# Side-chain substitutions in a minibinder against an Acinetobacter DJ-1/PfpI protein

The target was a DJ-1/PfpI domain-containing protein from Acinetobacter, and the sequence used may represent a single domain of it.

Target sequence: MIQSFSNQAKPIAVICHAPWVLINAERIQAKHLTSHQSIRLDLENAGAIWVDEAVHKCDAGGWTLISSRSAEDIPAFNQAILKEL

Starting 69-residue minibinder: SEIEEIARLLLRLARSNRPSWSAEARIRDGTVYIFIIRDREGRSLLILVDESVVRPWREDLRRQVEELQ

Backbone model:
């Protein structure tokens, strides 16, 4: 599912600990993203570039990844999601 | 359920822009929830959220829907 979305250039949005699943889908290399701080090292070890932002939109590799850190960032997360609709 | 309500809220917000959107919700492993929003024209969005943010996410979506009225 994740690989299918990225292969079709369809956007993916992830928040908090959910970005961790991108590692196993092999869709993390060279992406810029944010997440809950507790998984920062896992993402960086998998080849991501971690940023400390309420929401981050990365278009690297021809597909869009929207990411946010945790519950305090939900309003920014929702605004970014709604722009894709 | 919270998950079903979130799917309805997302759909309501999406359809305010384009009436062809549909939404479905799935539980992947009990800690990461998966939401898919699709339309007939080939647009789609995959949303993955951790269980810990589900309740505050629902509350903010409720607020957004209330603002449509």
């Amino acid at each position: 599912m994740i690989q299918s979305f990225s292969n079709q250039a369809k956007p993916i949005a992830v928040i908090c600990h959910a970005p961790w699943v991108l590692i196993n889908a092999e869709r993390i290399q060279a992406k810029h993203l944010t997440s809950h701080q507790s998984i920062r090292l896992d993402l960086e070890n998998a080849g991501a570039i971690w940023v400390d932002e309420a929401v981050h939109k990365c278009d690297a590799g021809g597909w869009t990844l929207i990411s946010s850190r945790s519950a305090e960032d939900i309003p920014a997360f929702n605004q970014a999601i709604l722009k894709e609709l | 359920s919270e998950i079903e309500e979130i799917a309805r809220l997302l759909l309501r917000l999406a359809r305010s822009n384009r009436p062809s959107w549909s939404a479905e919700a799935r539980i992947r492993d009990g800690t990461v929830y998966i939401f898919i929003i699709r339309d007939r024209e080939g647009r789609s969005l995959l949303i993955l959220v951790d269980e810990s943010v589900v309740r505050p996410w629902r509350e903010d979506l409720r607020r957004q829907v209330e603002e449509l009225q």

The site centred on the target strand from I12 to I15, flanked by helices bearing target I2 and F5 on one side and I74 to L82 on the other. The binder's third strand paired with this strand through backbone hydrogen bonds, while its second helix lay against target I74 and N78.

All structures were modelled, and all binding outcomes were computed from them rather than measured. Each step altered the reference, meaning the best design so far, and was compared with it.

## L45M and D60S

With L45M and D60S, the target was predicted to be held about equally tightly. Methionine in the third strand extended leucine's contacts to target E84 and L85. Serine in the second helix kept the hydrogen bond to target N78 but lost aspartate's packing against target I74 and P75. Gain and loss may have cancelled, and the starting design remained the reference.

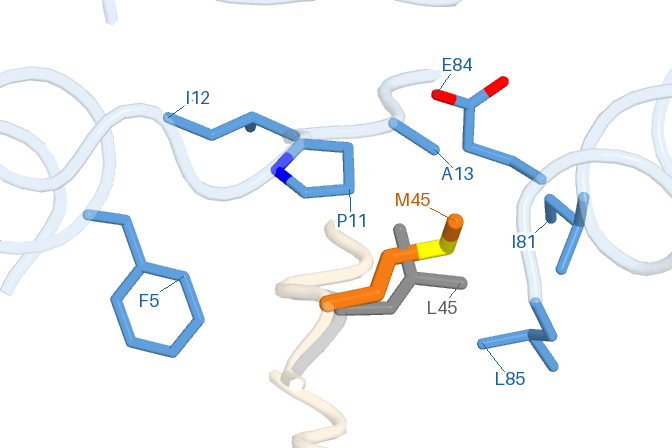
L45M near target P11, I81, E84 and L85, with the old side chain gray, the new one orange and target residues blue. Each close-up shows one of several predicted models, with close polar atoms joined by dashes; the description keeps to bonds found in a majority of the models.

## I36L and W57F

Edited by I36L and W57F, the binder was predicted to bind more strongly. Residue 36, in the second strand, moved from target M1 to F5. In the second helix, tryptophan had touched target I74 and hydrogen-bonded to N78, whereas phenylalanine packed among target I74, F77, N78 and I81. The smaller ring perhaps fitted this largely hydrophobic surface better, although this step could not apportion the credit. Both substitutions entered the reference.

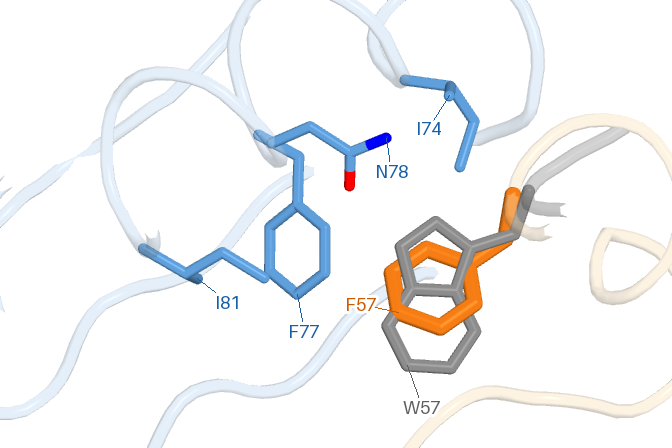
W57F beside target I74, F77, N78 and I81.

## A23R

The A23R variant appeared a far weaker binder in the model. This first-strand alanine had made no steady target contact, and arginine only grazed target M1. The binder shifted, and its L13, A14 and W21 left target L82 and L85, suggesting that the long, charged side chain could not be accommodated in the original pose.

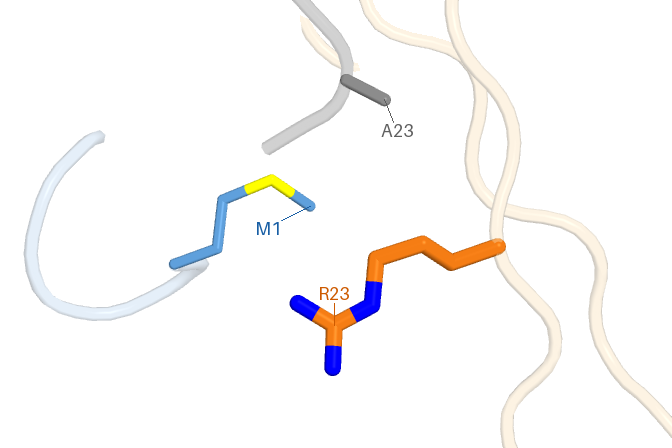
A23R near target M1, with the old binder laid onto the new pose.

## A23R and Q64L

The binder bearing A23R and Q64L was computed to engage the target far less tightly than the reference. Glutamine 64, in the second helix, had brushed target L82, while leucine found no steady partner. Arginine again grazed target M1, and the pose shifted much as with A23R alone, which may have masked any effect of the leucine.

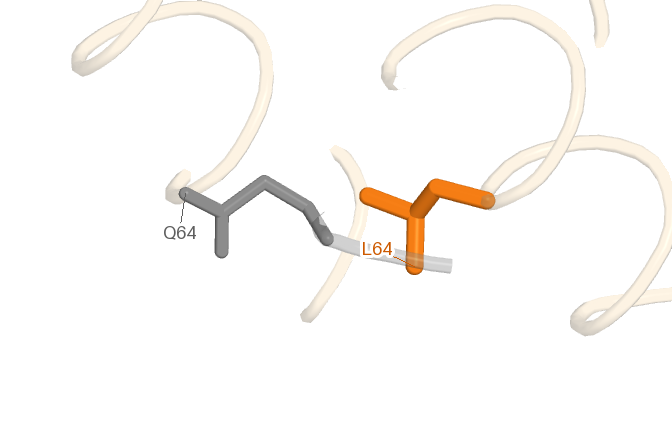
Q64L, with the old binder laid onto the new pose and no target residue close enough to draw.

## L46A and F57H

The pair L46A and F57H fell far below the reference in predicted binding. Alanine preserved the third strand's backbone hydrogen bonds but no longer reached target I12. Histidine hydrogen-bonded to target N78 and gave up target F77 and I81. Both removed hydrophobic packing, so either could have been responsible.

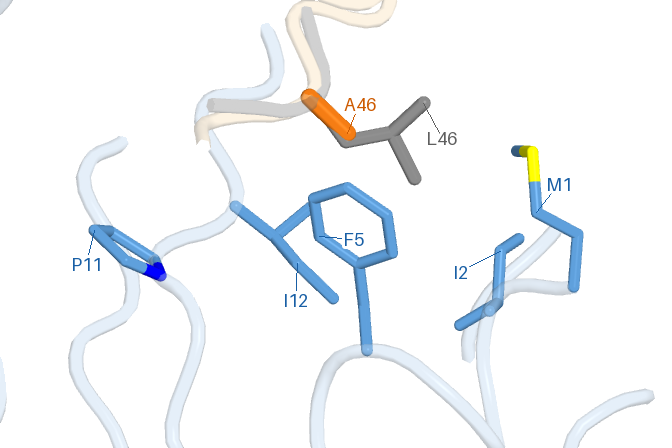
L46A among target M1, I2, F5, P11 and I12.

## S44W

S44W proved a large setback for predicted binding. Both side chains touched target K10 from the third strand, but with tryptophan the pose shifted and binder A14 and W21 lost target L85. The bulky ring probably lacked room.

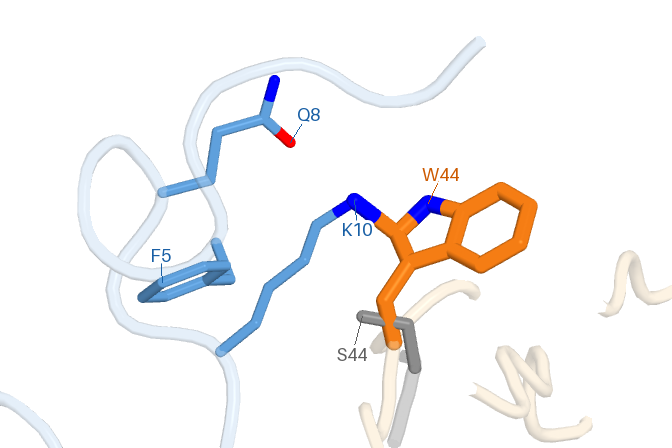
S44W near target F5, Q8 and K10.

## L46F

With L46F, the target was expected to be held about as tightly as before. Phenylalanine retained leucine's backbone bonds and its packing on target F5 and I12, and added target M1. The site apparently accepted a larger hydrophobic group without rewarding it, and leucine stayed.

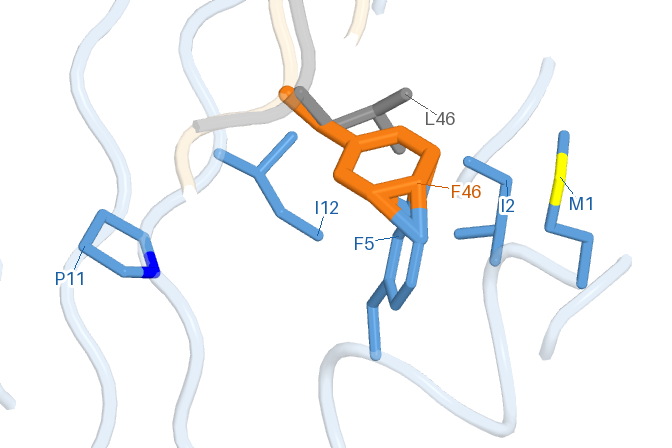
L46F among target M1, I2, F5, P11 and I12.

## F57L

Given F57L, the binder was predicted to bind less strongly. Leucine kept target I74 but lost target F77, N78 and I81, so hydrophobicity alone seemed insufficient without the ring's reach.

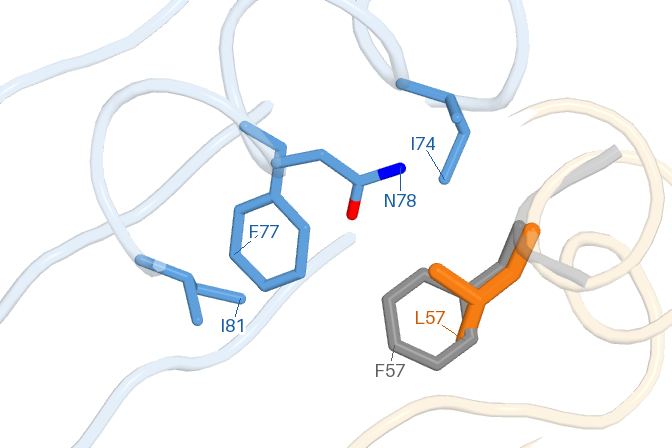
F57L beside target I74, F77, N78 and I81.

## F57I

Modelled with the target, the F57I variant seemed a weaker binder. Isoleucine likewise reached only target I74, and binder L36 lost target F5. Its branching near the backbone, generally less favourable in a helix, may have added to the cost.

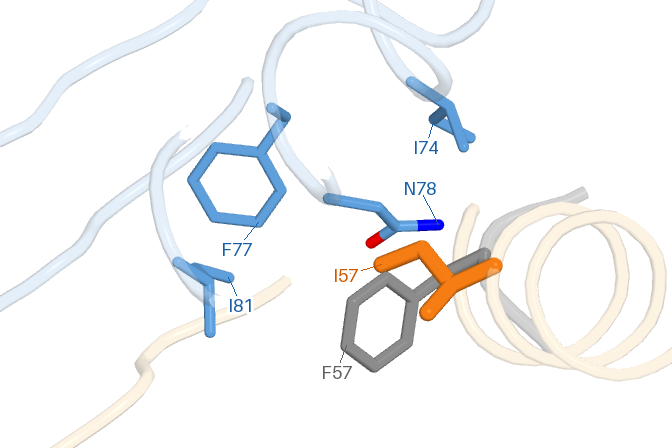
F57I beside target I74, F77, N78 and I81.

## L36I and V53M

The binder carrying L36I and V53M engaged the target less tightly in the prediction. Restoring isoleucine returned residue 36 from target F5 to M1. In the loop before the second helix, methionine kept valine's contacts with target I15, C16, S70 and A71 but lost I74. Either change could have loosened the fit.

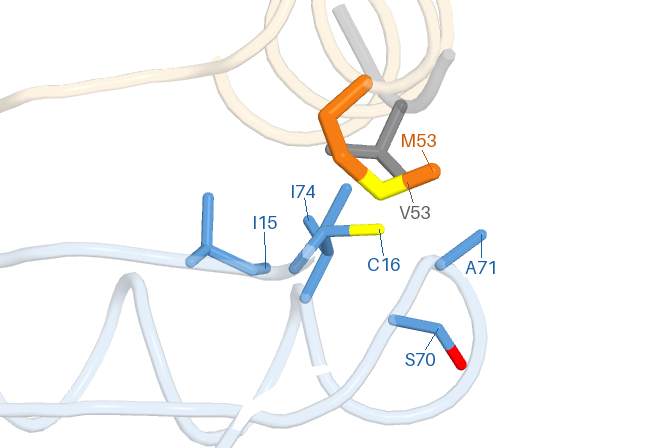
V53M among target I15, C16, S70, A71 and I74.

## V54R

In predicted binding, V54R underperformed the reference. Neither valine nor arginine at this second-helix position made steady contact with the target, so the contacts did not explain the decline.

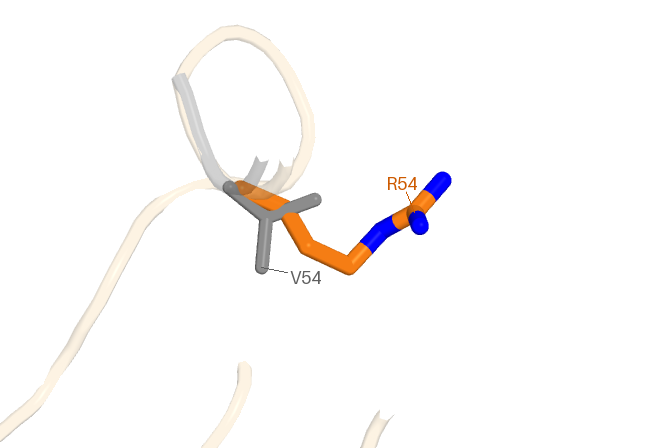
V54R, with no target residue close enough to draw.

## Q64L

Q64L alone counted as a gain in predicted binding. Where glutamine had only skimmed target L82, leucine packed against target N78 and L82, plausibly extending the hydrophobic face of the second helix. Elsewhere, binder I27 met target H17 and W20, while binder W21 moved from target L85 to M1. The earlier loss alongside A23R was therefore probably due to the arginine. This variant became the reference.

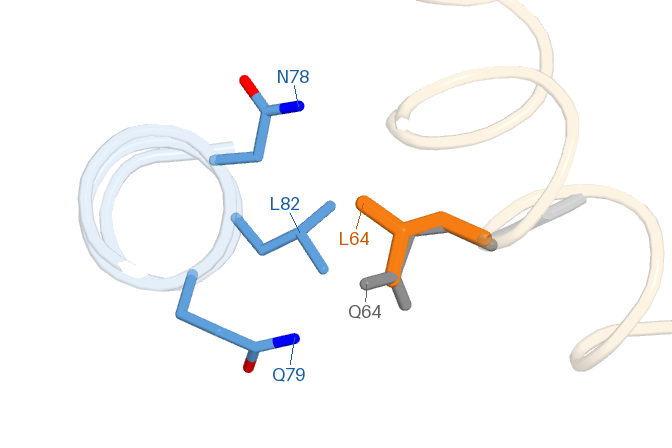
Q64L near target N78, Q79 and L82.

## R28K

With R28K, the modelled hold on the target was about the same. Like arginine, lysine in this loop packed on target W20 and formed a salt bridge with target D42. Either positive side chain seemed adequate, and arginine stayed.

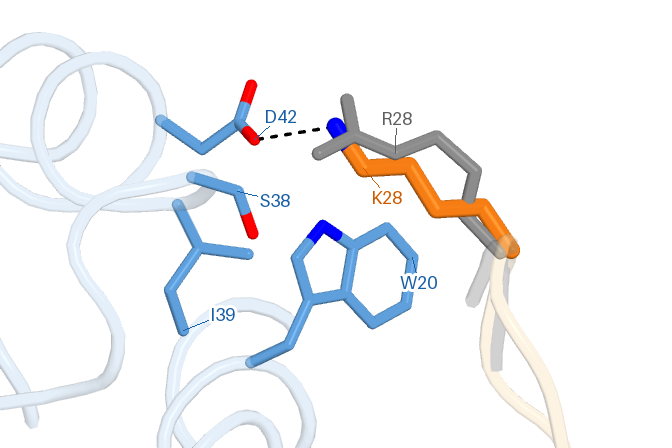
R28K near target W20, S38, I39 and D42.

## R28Y and F57M

Edited by R28Y and F57M, the binder was expected to bind less strongly. Tyrosine exchanged target W20 and the D42 salt bridge for target V21, and methionine exchanged target F77 and N78 for I74. The latter echoed the other aliphatic replacements at 57, although the two effects were not separated.

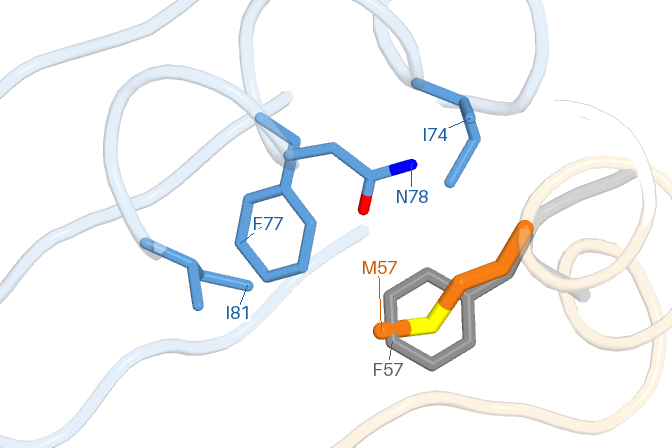
F57M beside target I74, F77, N78 and I81.

## I47K

The I47K variant emerged from modelling as a far weaker binder. Lysine in the third strand still touched target F77 and I81 and added a hydrogen bond to target N78. That bond probably could not repay the cost of placing a charge against a hydrophobic surface.

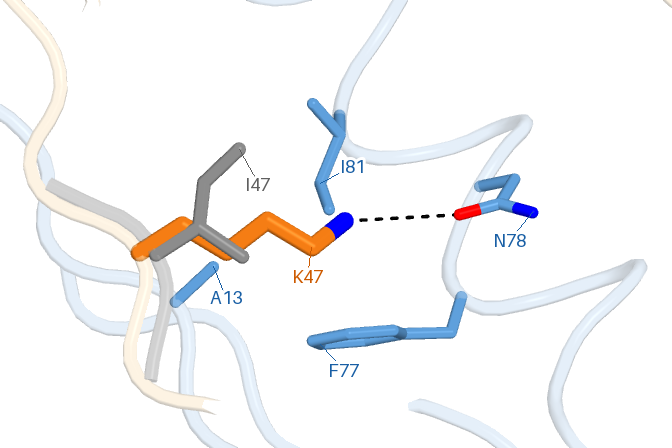
I47K among target A13, F77, N78 and I81.

## I27E

The binder bearing I27E was predicted to engage the target about as tightly as the reference. Glutamate in the first strand lost isoleucine's packing on target H17 and W20 and only brushed target M1. The salt bridge from binder R28 also disappeared, suggesting that this edge of the interface was dispensable. The reference was unchanged.

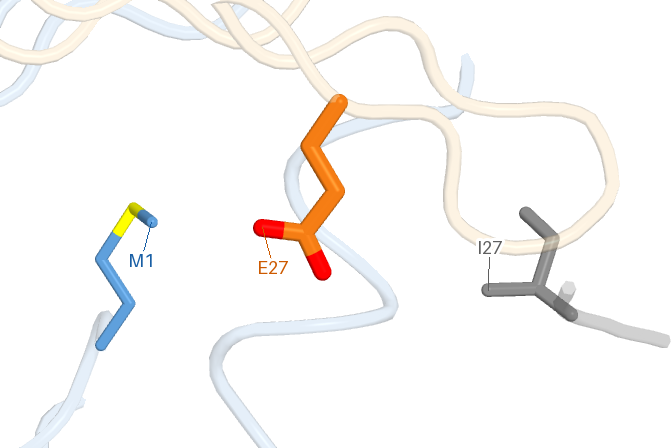
I27E near target M1, with the old binder laid onto the new pose.

## L48M

L48M roughly matched the reference in computed binding. Methionine reproduced leucine's packing on target I2, V14 and V21 and its backbone bonds to target A13 and I15, as suited a similarly sized hydrophobic residue. Leucine was retained.

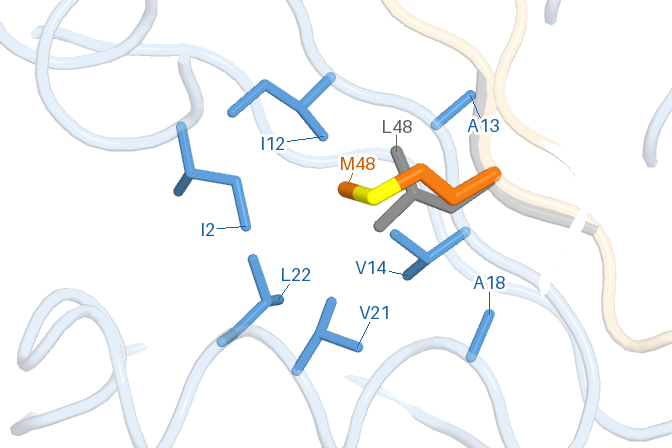
L48M among target I2, A13, V14, A18 and V21.

## L46P

L46P was about neutral for predicted binding and was not adopted. Proline, which has no backbone amide hydrogen, lost the bond to target P11 and the contact with target M1, but kept the bond to target A13 and the packing on F5 and I12. That packing, together with new contacts to target L85 from binder N17, R18 and W21, may have compensated.

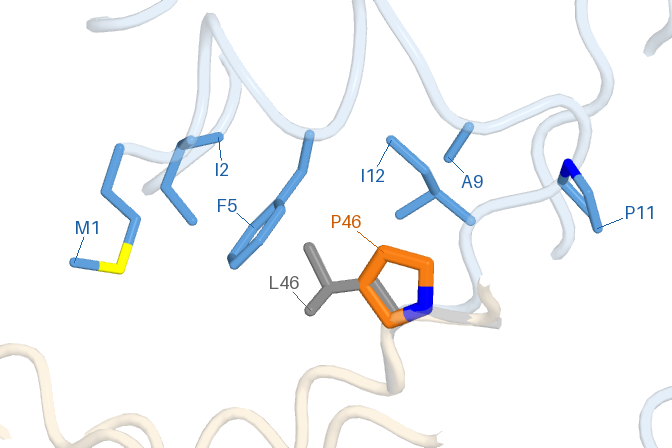
L46P among target M1, I2, F5, P11 and I12.

## What the target favoured

The best design carried I36L, W57F and Q64L. It had a confidently modelled interface and was predicted to bind far better than the starting design.

Final sequence: SEIEEIARLLLRLARSNRPSWSAEARIRDGTVYIFLIRDREGRSLLILVDESVVRPFREDLRRLVEELQ

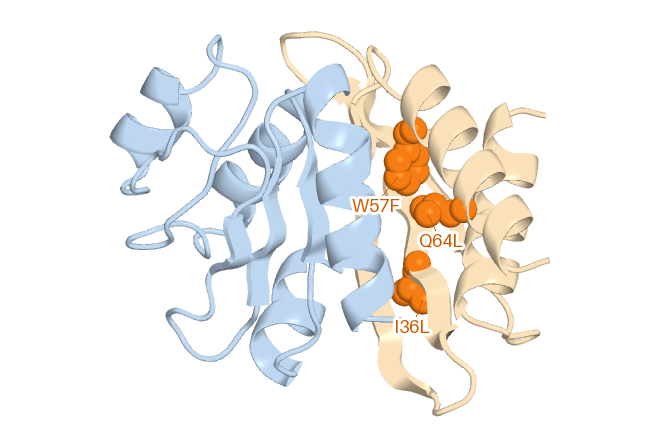
The final complex, with the target pale blue, the binder pale orange and side chains differing from the start as orange spheres.

The predictions favoured a binder strand paired with target P11, A13 and I15 and lined with hydrophobic side chains. Binder position 47 suited isoleucine against target F77 and I81, position 46 accepted leucine, phenylalanine or proline against target F5 and I12, and position 48 accepted leucine or methionine. On the binder's second helix, phenylalanine at 57 outperformed leucine and isoleucine, and leucine at 64 was preferred to glutamine against target N78 and L82. Binder L36 and V53 were favoured, though only on evidence from paired substitutions, while the contacts of binder I27 and R28 seemed optional.

The predictions argued against lysine at binder position 47, arginine at 23 or 54, and tryptophan at 44. Overall, they favoured well-fitted hydrophobic packing over additional side-chain hydrogen bonds to target N78.